User: The target is the DUF2508 domain-containing protein from Lottiidibacillus patelloidae: MWLFFRRNKLKKQYDNQLIETVSEIKKEYYQKKRILEQSIEPSQSILMEYKILEAKYFFYIKQLKVRKIRTEKLL
The starting nanobody, numbered sequentially, is: QVQLQESGGGLVQAGGSLRLSCATSTHLDEFQLMAWFRQAPGKEREFVAVLNNIDDKTDYANSVKNRFTISRDNAKNTVYLQMNSLKPEDTAVYYCAASKSLLFLRRPSGYDNWGQGTQVTVSS

This is the structural model for those sequences.
């Protein structure tokens, strides 16, 4: 019984960290997206950095969905 | 290799309606964006409509707002463009496009997956 409560507390702590991480990645992602869409000729290195960040963002969104965390305001 | 196939084009009189279909060879959820573009003779390919699969929001070119509607049917892996109140200015080849990125959603350069196009001709 005590071990069961400890597992639930750890699960909640992990999910809260995941939500915070996704929120931070989302903020960076949309900030860079806005800047790039206003650019005339962004460099290939900047586009590559954006694609890496985008892949990271979509990976974490998938993790939220797999863990069945409510995502309405994060997306 | 993902394949996109448009259908539903044709000849219609001004004021009429058409519905375009875009069938994909894979689940629509593999893409973050599904869009329609069009190209009239002698002009550049221009944005028509986009569906953002992440938040289900849509956006339209000003020239087609309130006349065209983009939608999807996940069971059929198909995206639609309902075109109402058609004008001769809507005459073009219409292309379906898909992207795994949200970047440049109104630009052809934002899309890596294209159909072959379907002709829409609107007569006076």
């Amino acid at each position: 019984m005590w071990l069961f409560f400890r597992r639930n507390k750890l699960k909640k702590q992990y999910d809260n960290q995941l939500i915070e991480t996704v929120s931070e990645i989302k903020k960076e992602y949309y900030q860079k997206k806005r800047i790039l869409e206003q650019s005339i000729e962004p460099s290939q290195s900047i586009l590559m950095e954006y694609k890496i960040l985008e892949a990271k963002y979509f990976f974490y969104i998938k993790q939220l969905k797999v863990r069945k965390i409510r995502t309405e305001k994060l997306l | 290799q993902v394949q996109l196939q448009e259908s539903g084009g044709g000849l219609v009189q001004a004021g009429g309606s058409l519905r375009l279909s875009c069938a994909t060879s894979t689940h629509l959820d593999e893409f973050q964006l599904m869009a329609w573009f069009r190209q009239a003779p002698g002009k550049e390919r221009e944005f028509v409509a986009v569906l953002n699969n992440i938040d289900d929001k849509t956006d339209y070119a000003n020239s087609v707002k309130n006349r065209f509607t983009i939608s999807r049917d996940n069971a059929k892996n198909t995206v639609y463009l309902q075109m109402n109140s058609l004008k001769p200015e809507d005459t073009a080849v219409y292309y379906c496009a898909a992207s795994k990125s949200l970047l440049f959603l109104r630009r052809p350069s934002g899309y890596d997956n294209w159909g072959q196009g379907t002709q829409v001709t609107v007569s006076s």

Model: All structures and binding changes here come from a computer model judging predicted interfaces, not from measurement.

User: What does R107S do in CDR3?

Model: The prediction is essentially unchanged, so the starting design remains the current lead. R107 hydrogen-bonds to the backbone of target E37, while serine makes no lasting contact. That bond appears dispensable.

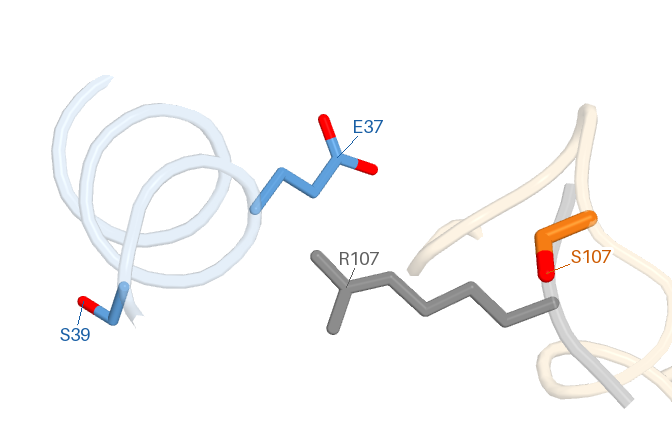
R107S near target E37 and S39, with the old side chain gray, the new one orange and target residues blue. Here and below, any dashes link polar atoms that lie close in one sampled model; the text follows the consensus of the predictions, so the two can differ.

User: And L102N, in the same loop?

Model: It gives a predicted gain and becomes the current lead. Leucine rests against target Y29, Y30, K33 and F58. Asparagine keeps only K33 of these, but its backbone retains a hydrogen bond to target E54 and adds one to Y50. Binder Q32 in CDR1 also bonds to target E54, so new polar contacts may outweigh the lost packing.

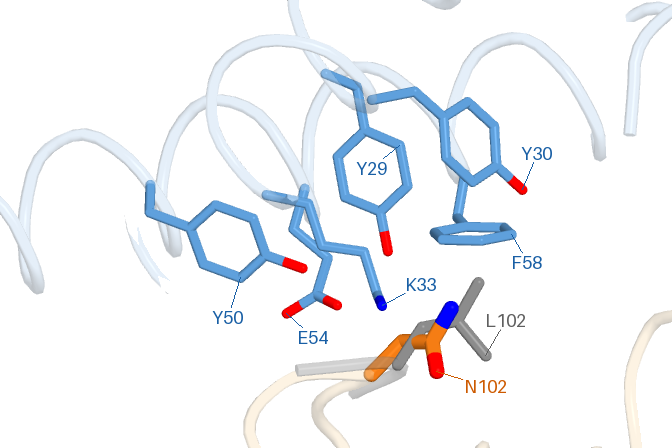
L102N with target Y29, Y30, K33, Y50, E54 and F58.

User: How does D55E fare in CDR2?

Model: The calculation favors it, and it is carried forward. Aspartate lies against target L75, whereas the longer glutamate packs and hydrogen-bonds with target Y30 and Y57. Binder D56 gains a salt bridge to target K65, binder I54 meets target I61, and binder Q32 bonds to target Y29. Better CDR2 anchoring seems to offset hydrogen bonds lost at binder S101 and N102.

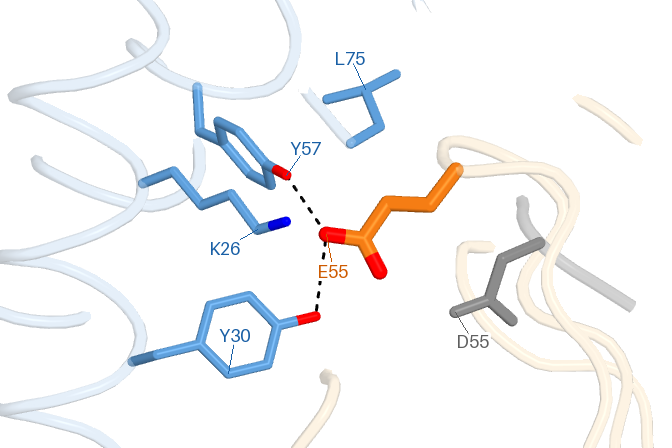
D55E with target K26, Y30, Y57 and L75.

User: What about D56N next door?

Model: This comes out behind in the prediction, so D56 stays. Asparagine has a similar shape but no charge, and the salt bridge to target K65 disappears with no stable contact in its place. The charge is probably what matters.

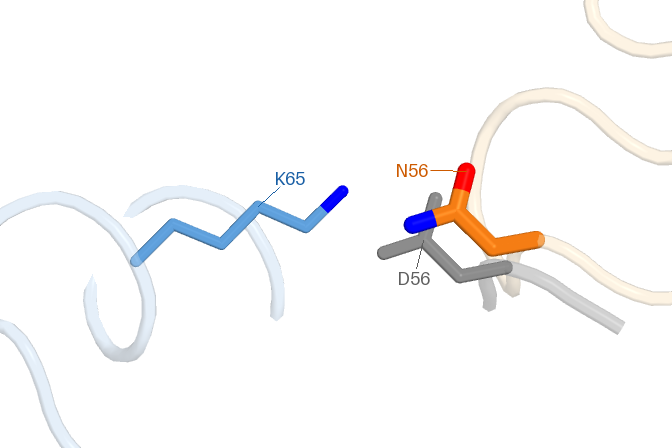
D56N with target K65.

User: What happens with E55W?

Model: It brings a large predicted loss. Tryptophan leaves target Y30 and Y57 for I61 and L75. Binder D56 loses its salt bridge and binder I54 loses target I61, suggesting that the bulky ring displaces its CDR2 neighbors.

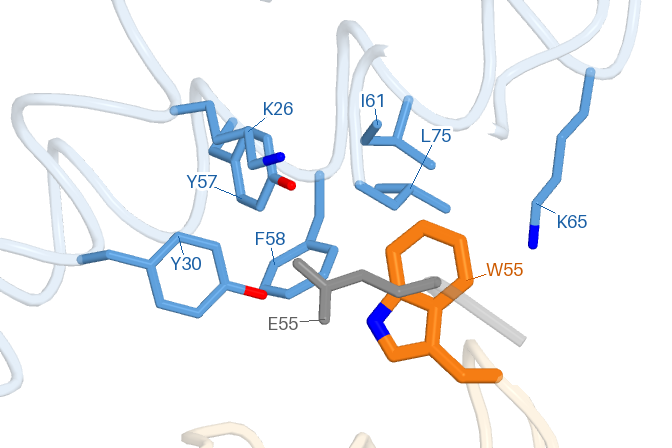
E55W with target Y30, Y57, I61, K65 and L75.

User: How about L103F in CDR3?

Model: The calculation strongly disfavors it. Leucine nestles among target K33, L36, E37 and Y50, while the phenylalanine variant cannot be placed reliably. The rigid ring may fit that space poorly.

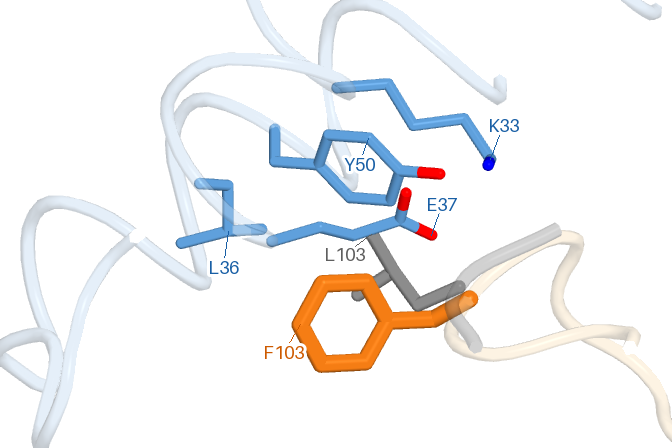
L103F with target K33, L36, E37 and Y50.

User: And E55L?

Model: It is about level by the score, so E55 stays. Leucine trades target Y30 and Y57 for hydrophobic contact with F58 and L75, and binder I54 picks up target K62. The tyrosine hydrogen bonds therefore look replaceable. Unlike tryptophan, leucine preserves the neighboring salt bridge, which may explain the difference.

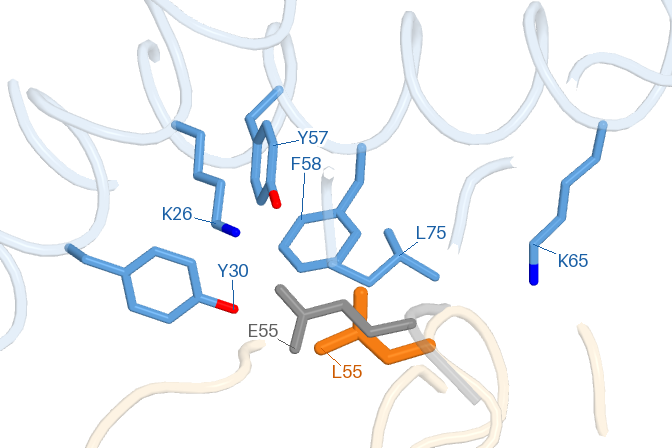
E55L with target Y30, Y57, F58 and L75.

User: What do K57R in CDR2 and F104H in CDR3 do together?

Model: The pair is superior by the score, and both join the current lead. Arginine gives up lysine's packing and hydrogen bond with target L75, and still sits near the like charge of target K26. Histidine, like phenylalanine, lies against target E37 and bonds to it through the backbone. These contacts do not explain the gain, and neither change can be credited alone.

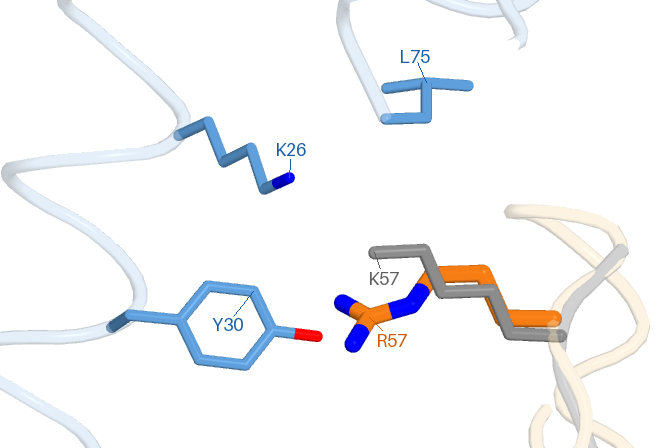
K57R with target K26, Y30 and L75.

User: Does L105I in CDR3 matter?

Model: The prediction hardly moves, and L105 stays. Leucine only grazes target K33 and E37, and isoleucine just brushes E37, so this position appears peripheral.

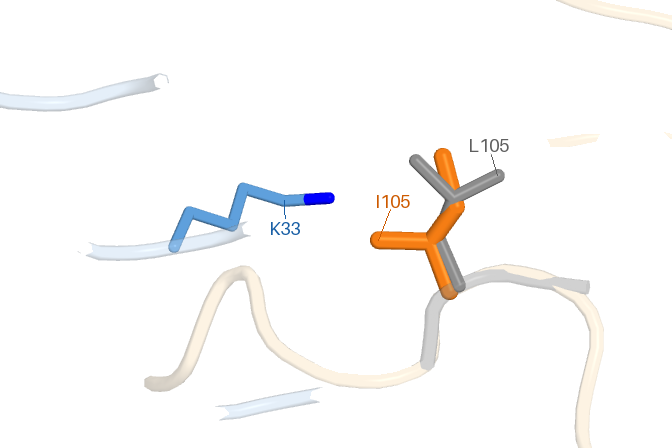
L105I with target K33.

User: What about L103H with H104D?

Model: Together they fall far behind in the prediction. The current lead has L103 against target K33, E37 and Y50, and H104 against E37, but the variant has no dependable binding arrangement. Losing leucine's hydrophobic fit or putting an acid beside target E37 could each be responsible.

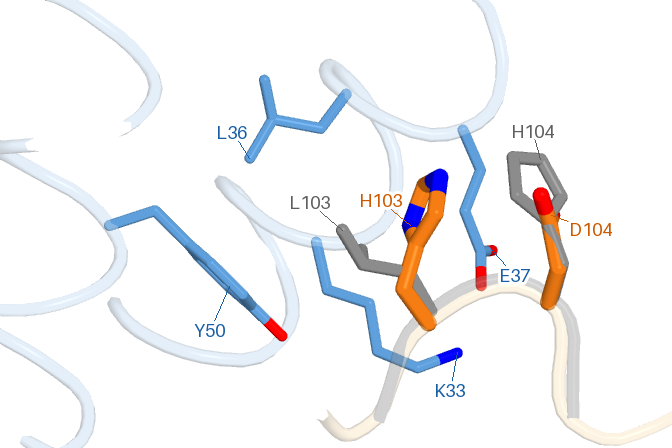
L103H and H104D laid onto the earlier design's pose, with target K33, L36, E37 and Y50.

User: And H104I alone?

Model: That is far inferior by the score. Histidine packs and bonds with target E37, whereas isoleucine leaves the binder's placement uncertain. Phenylalanine also holds those contacts, so a flat ring may suit this spot better than a side chain that branches near the backbone.

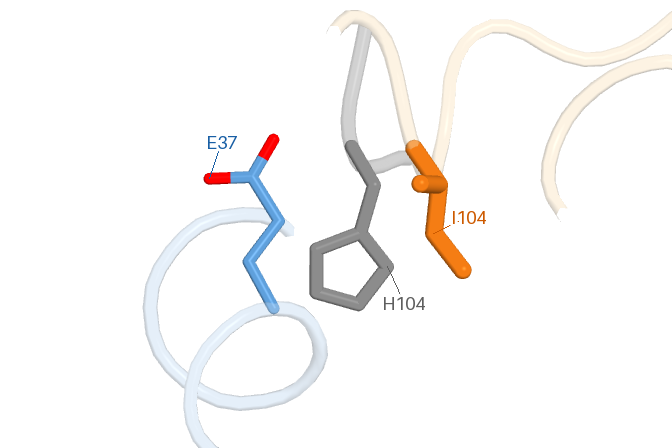
H104I with target E37.

User: How does N102Q fare?

Model: The predicted loss is large. In the current lead, N102 hydrogen-bonds to target Y30 and rests on K33. Glutamine instead touches target F58 and bonds to K33 through its backbone. Binder Q32 loses its hydrogen bonds and binder I54 loses target I61, so the extra length may unsettle the other loops.

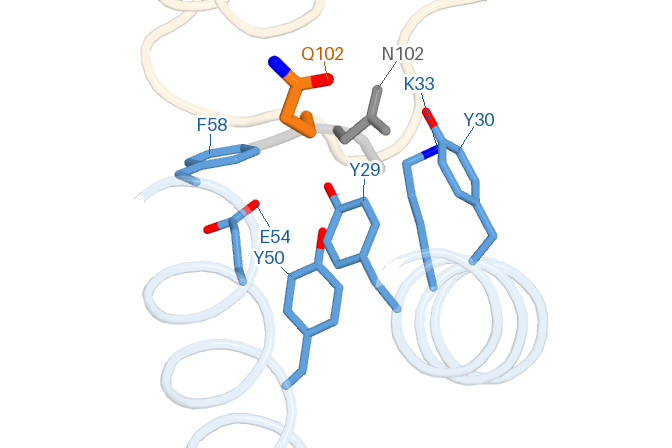
N102Q with target Y29, Y30, K33, Y50, E54 and F58.

User: What about N102F?

Model: It is heavily disfavored by the calculation. Phenylalanine gives up target Y30 and K33 and only skims target E54. Binder Q32 loses its hydrogen bonds, and binder L103 parts from target K33. The ring may be too large to settle where asparagine sits.

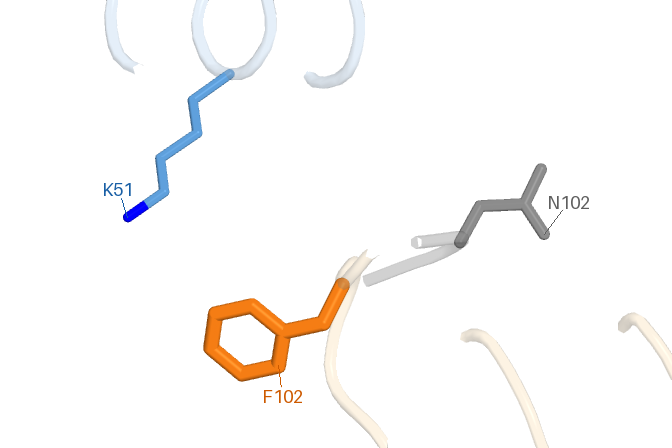
N102F with target K51, the old binder laid onto the new pose.

User: And N102D?

Model: It comes out well behind in the prediction. Aspartate exchanges the bond to target Y30 for bonds to Y29 and Y50, and packs against Y29 and K33. However, it brings a negative charge close to target E54, and that repulsion probably outweighs the new contacts.

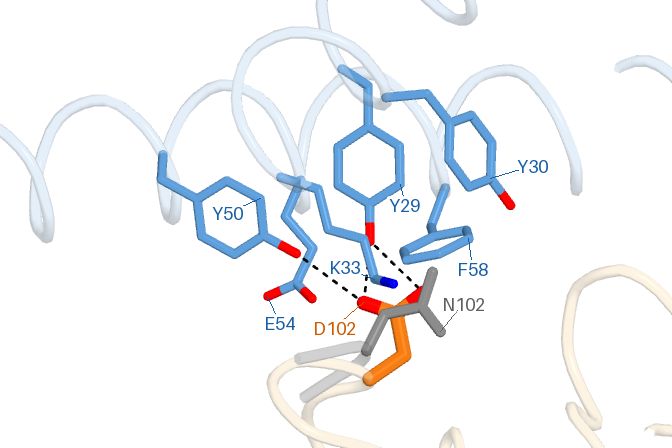
N102D with target Y29, Y30, K33, Y50, E54 and F58.

User: What does N102L do?

Model: Restoring leucine yields a predicted gain and a new current lead. It leaves target Y30 and K33 to pack against Y29 and F58, with a backbone bond to target E54. Binder Q32 loses its hydrogen bonds, but CDR2 gains contacts: N53 with target K65, I54 with target K62, and E55 with target T71. This reverses the earlier preference, presumably because the binder now carries E55, R57 and H104.

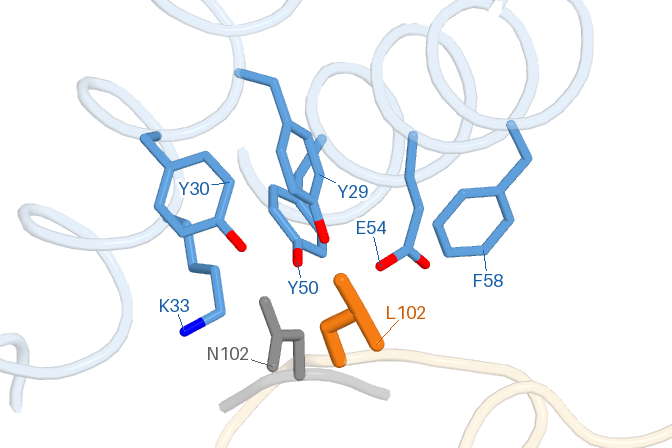
N102L with target Y29, Y30, K33, Y50, E54 and F58.

User: How do D56Q and L103Y do together?

Model: They produce a large predicted loss, with no trustworthy pose. Glutamine cannot form D56's salt bridge to target K65, and tyrosine puts a ring where leucine meets target E37 and Y50. Both resemble earlier unfavorable changes, but their shares cannot be separated.

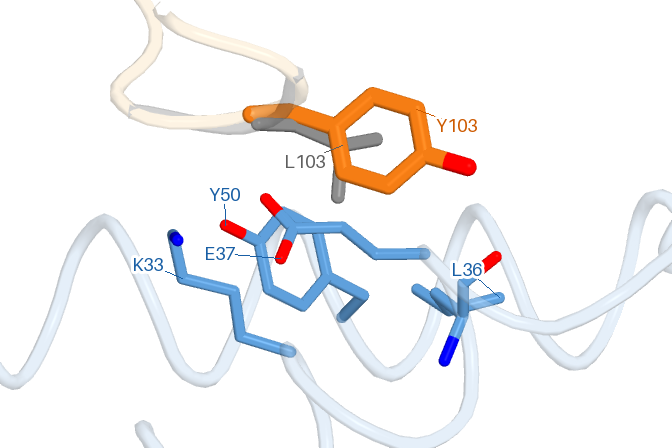
L103Y laid onto the earlier design's pose, with target K33, L36, E37 and Y50.

User: And L103V?

Model: Valine is much inferior by the score. It still touches target E37 and Y50 and adds L36, while binder L102 gains target K33 but loses its backbone bond to target E54. The shorter side chain may shift the loop, though the contacts hardly account for so large a drop.

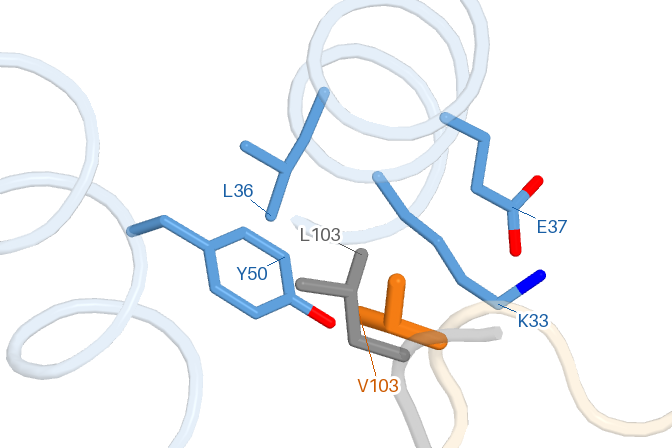
L103V with target K33, L36, E37 and Y50.

User: What about L103D?

Model: The calculation disfavors it sharply and finds no convincing placement. Aspartate removes the hydrophobic bulk that leucine sets against target E37 and Y50, and would probably repel E37.

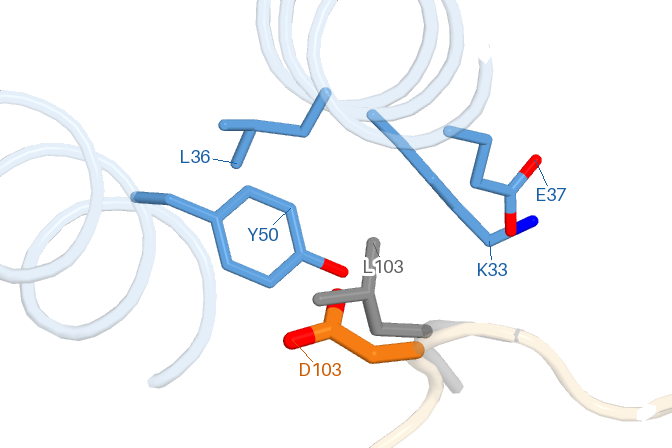
L103D laid onto the earlier design's pose, with target K33, L36, E37 and Y50.

User: Which design is best overall?

Model: It carries D55E, K57R and F104H, with leucine back at 102. It comes out far ahead of the start in the prediction, with a confidently modelled interface.

Its sequence is: QVQLQESGGGLVQAGGSLRLSCATSTHLDEFQLMAWFRQAPGKEREFVAVLNNIEDRTDYANSVKNRFTISRDNAKNTVYLQMNSLKPEDTAVYYCAASKSLLHLRRPSGYDNWGQGTQVTVSS

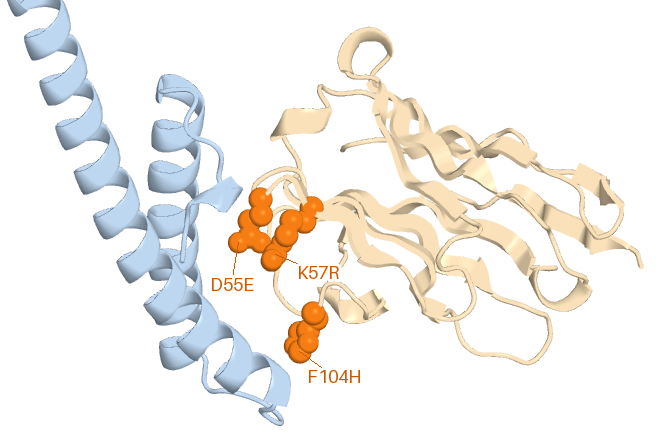
The whole final complex, with the target pale blue, the binder pale orange and side chains that differ from the start as orange spheres.

User: What does this target want from a binder?

Model: The predictions favor CDR2 and CDR3 gripping a helical surface together, with CDR1's Q32 against target F58. In CDR2, they favor an acid at 56 for target K65, alongside binder I54 against target F58, I61 and K62. Position 55 takes glutamate, reaching target Y30 and Y57, or leucine about equally.

In CDR3, S101 bonds to target E54, and the predictions favor a medium-sized, uncharged residue at 102, with leucine preferred in the final setting. They favor leucine at 103, against target E37 and Y50, over every alternative tried. A flat ring suits 104, although histidine's advantage appears only together with R57. Positions 105 and 107 tolerate the changes tried.

The calculation disfavors neutralizing binder D56, large rings at 55, 102 or 103, glutamine at 102, valine at 103, isoleucine at 104, and acids in CDR3 near target E37 or E54.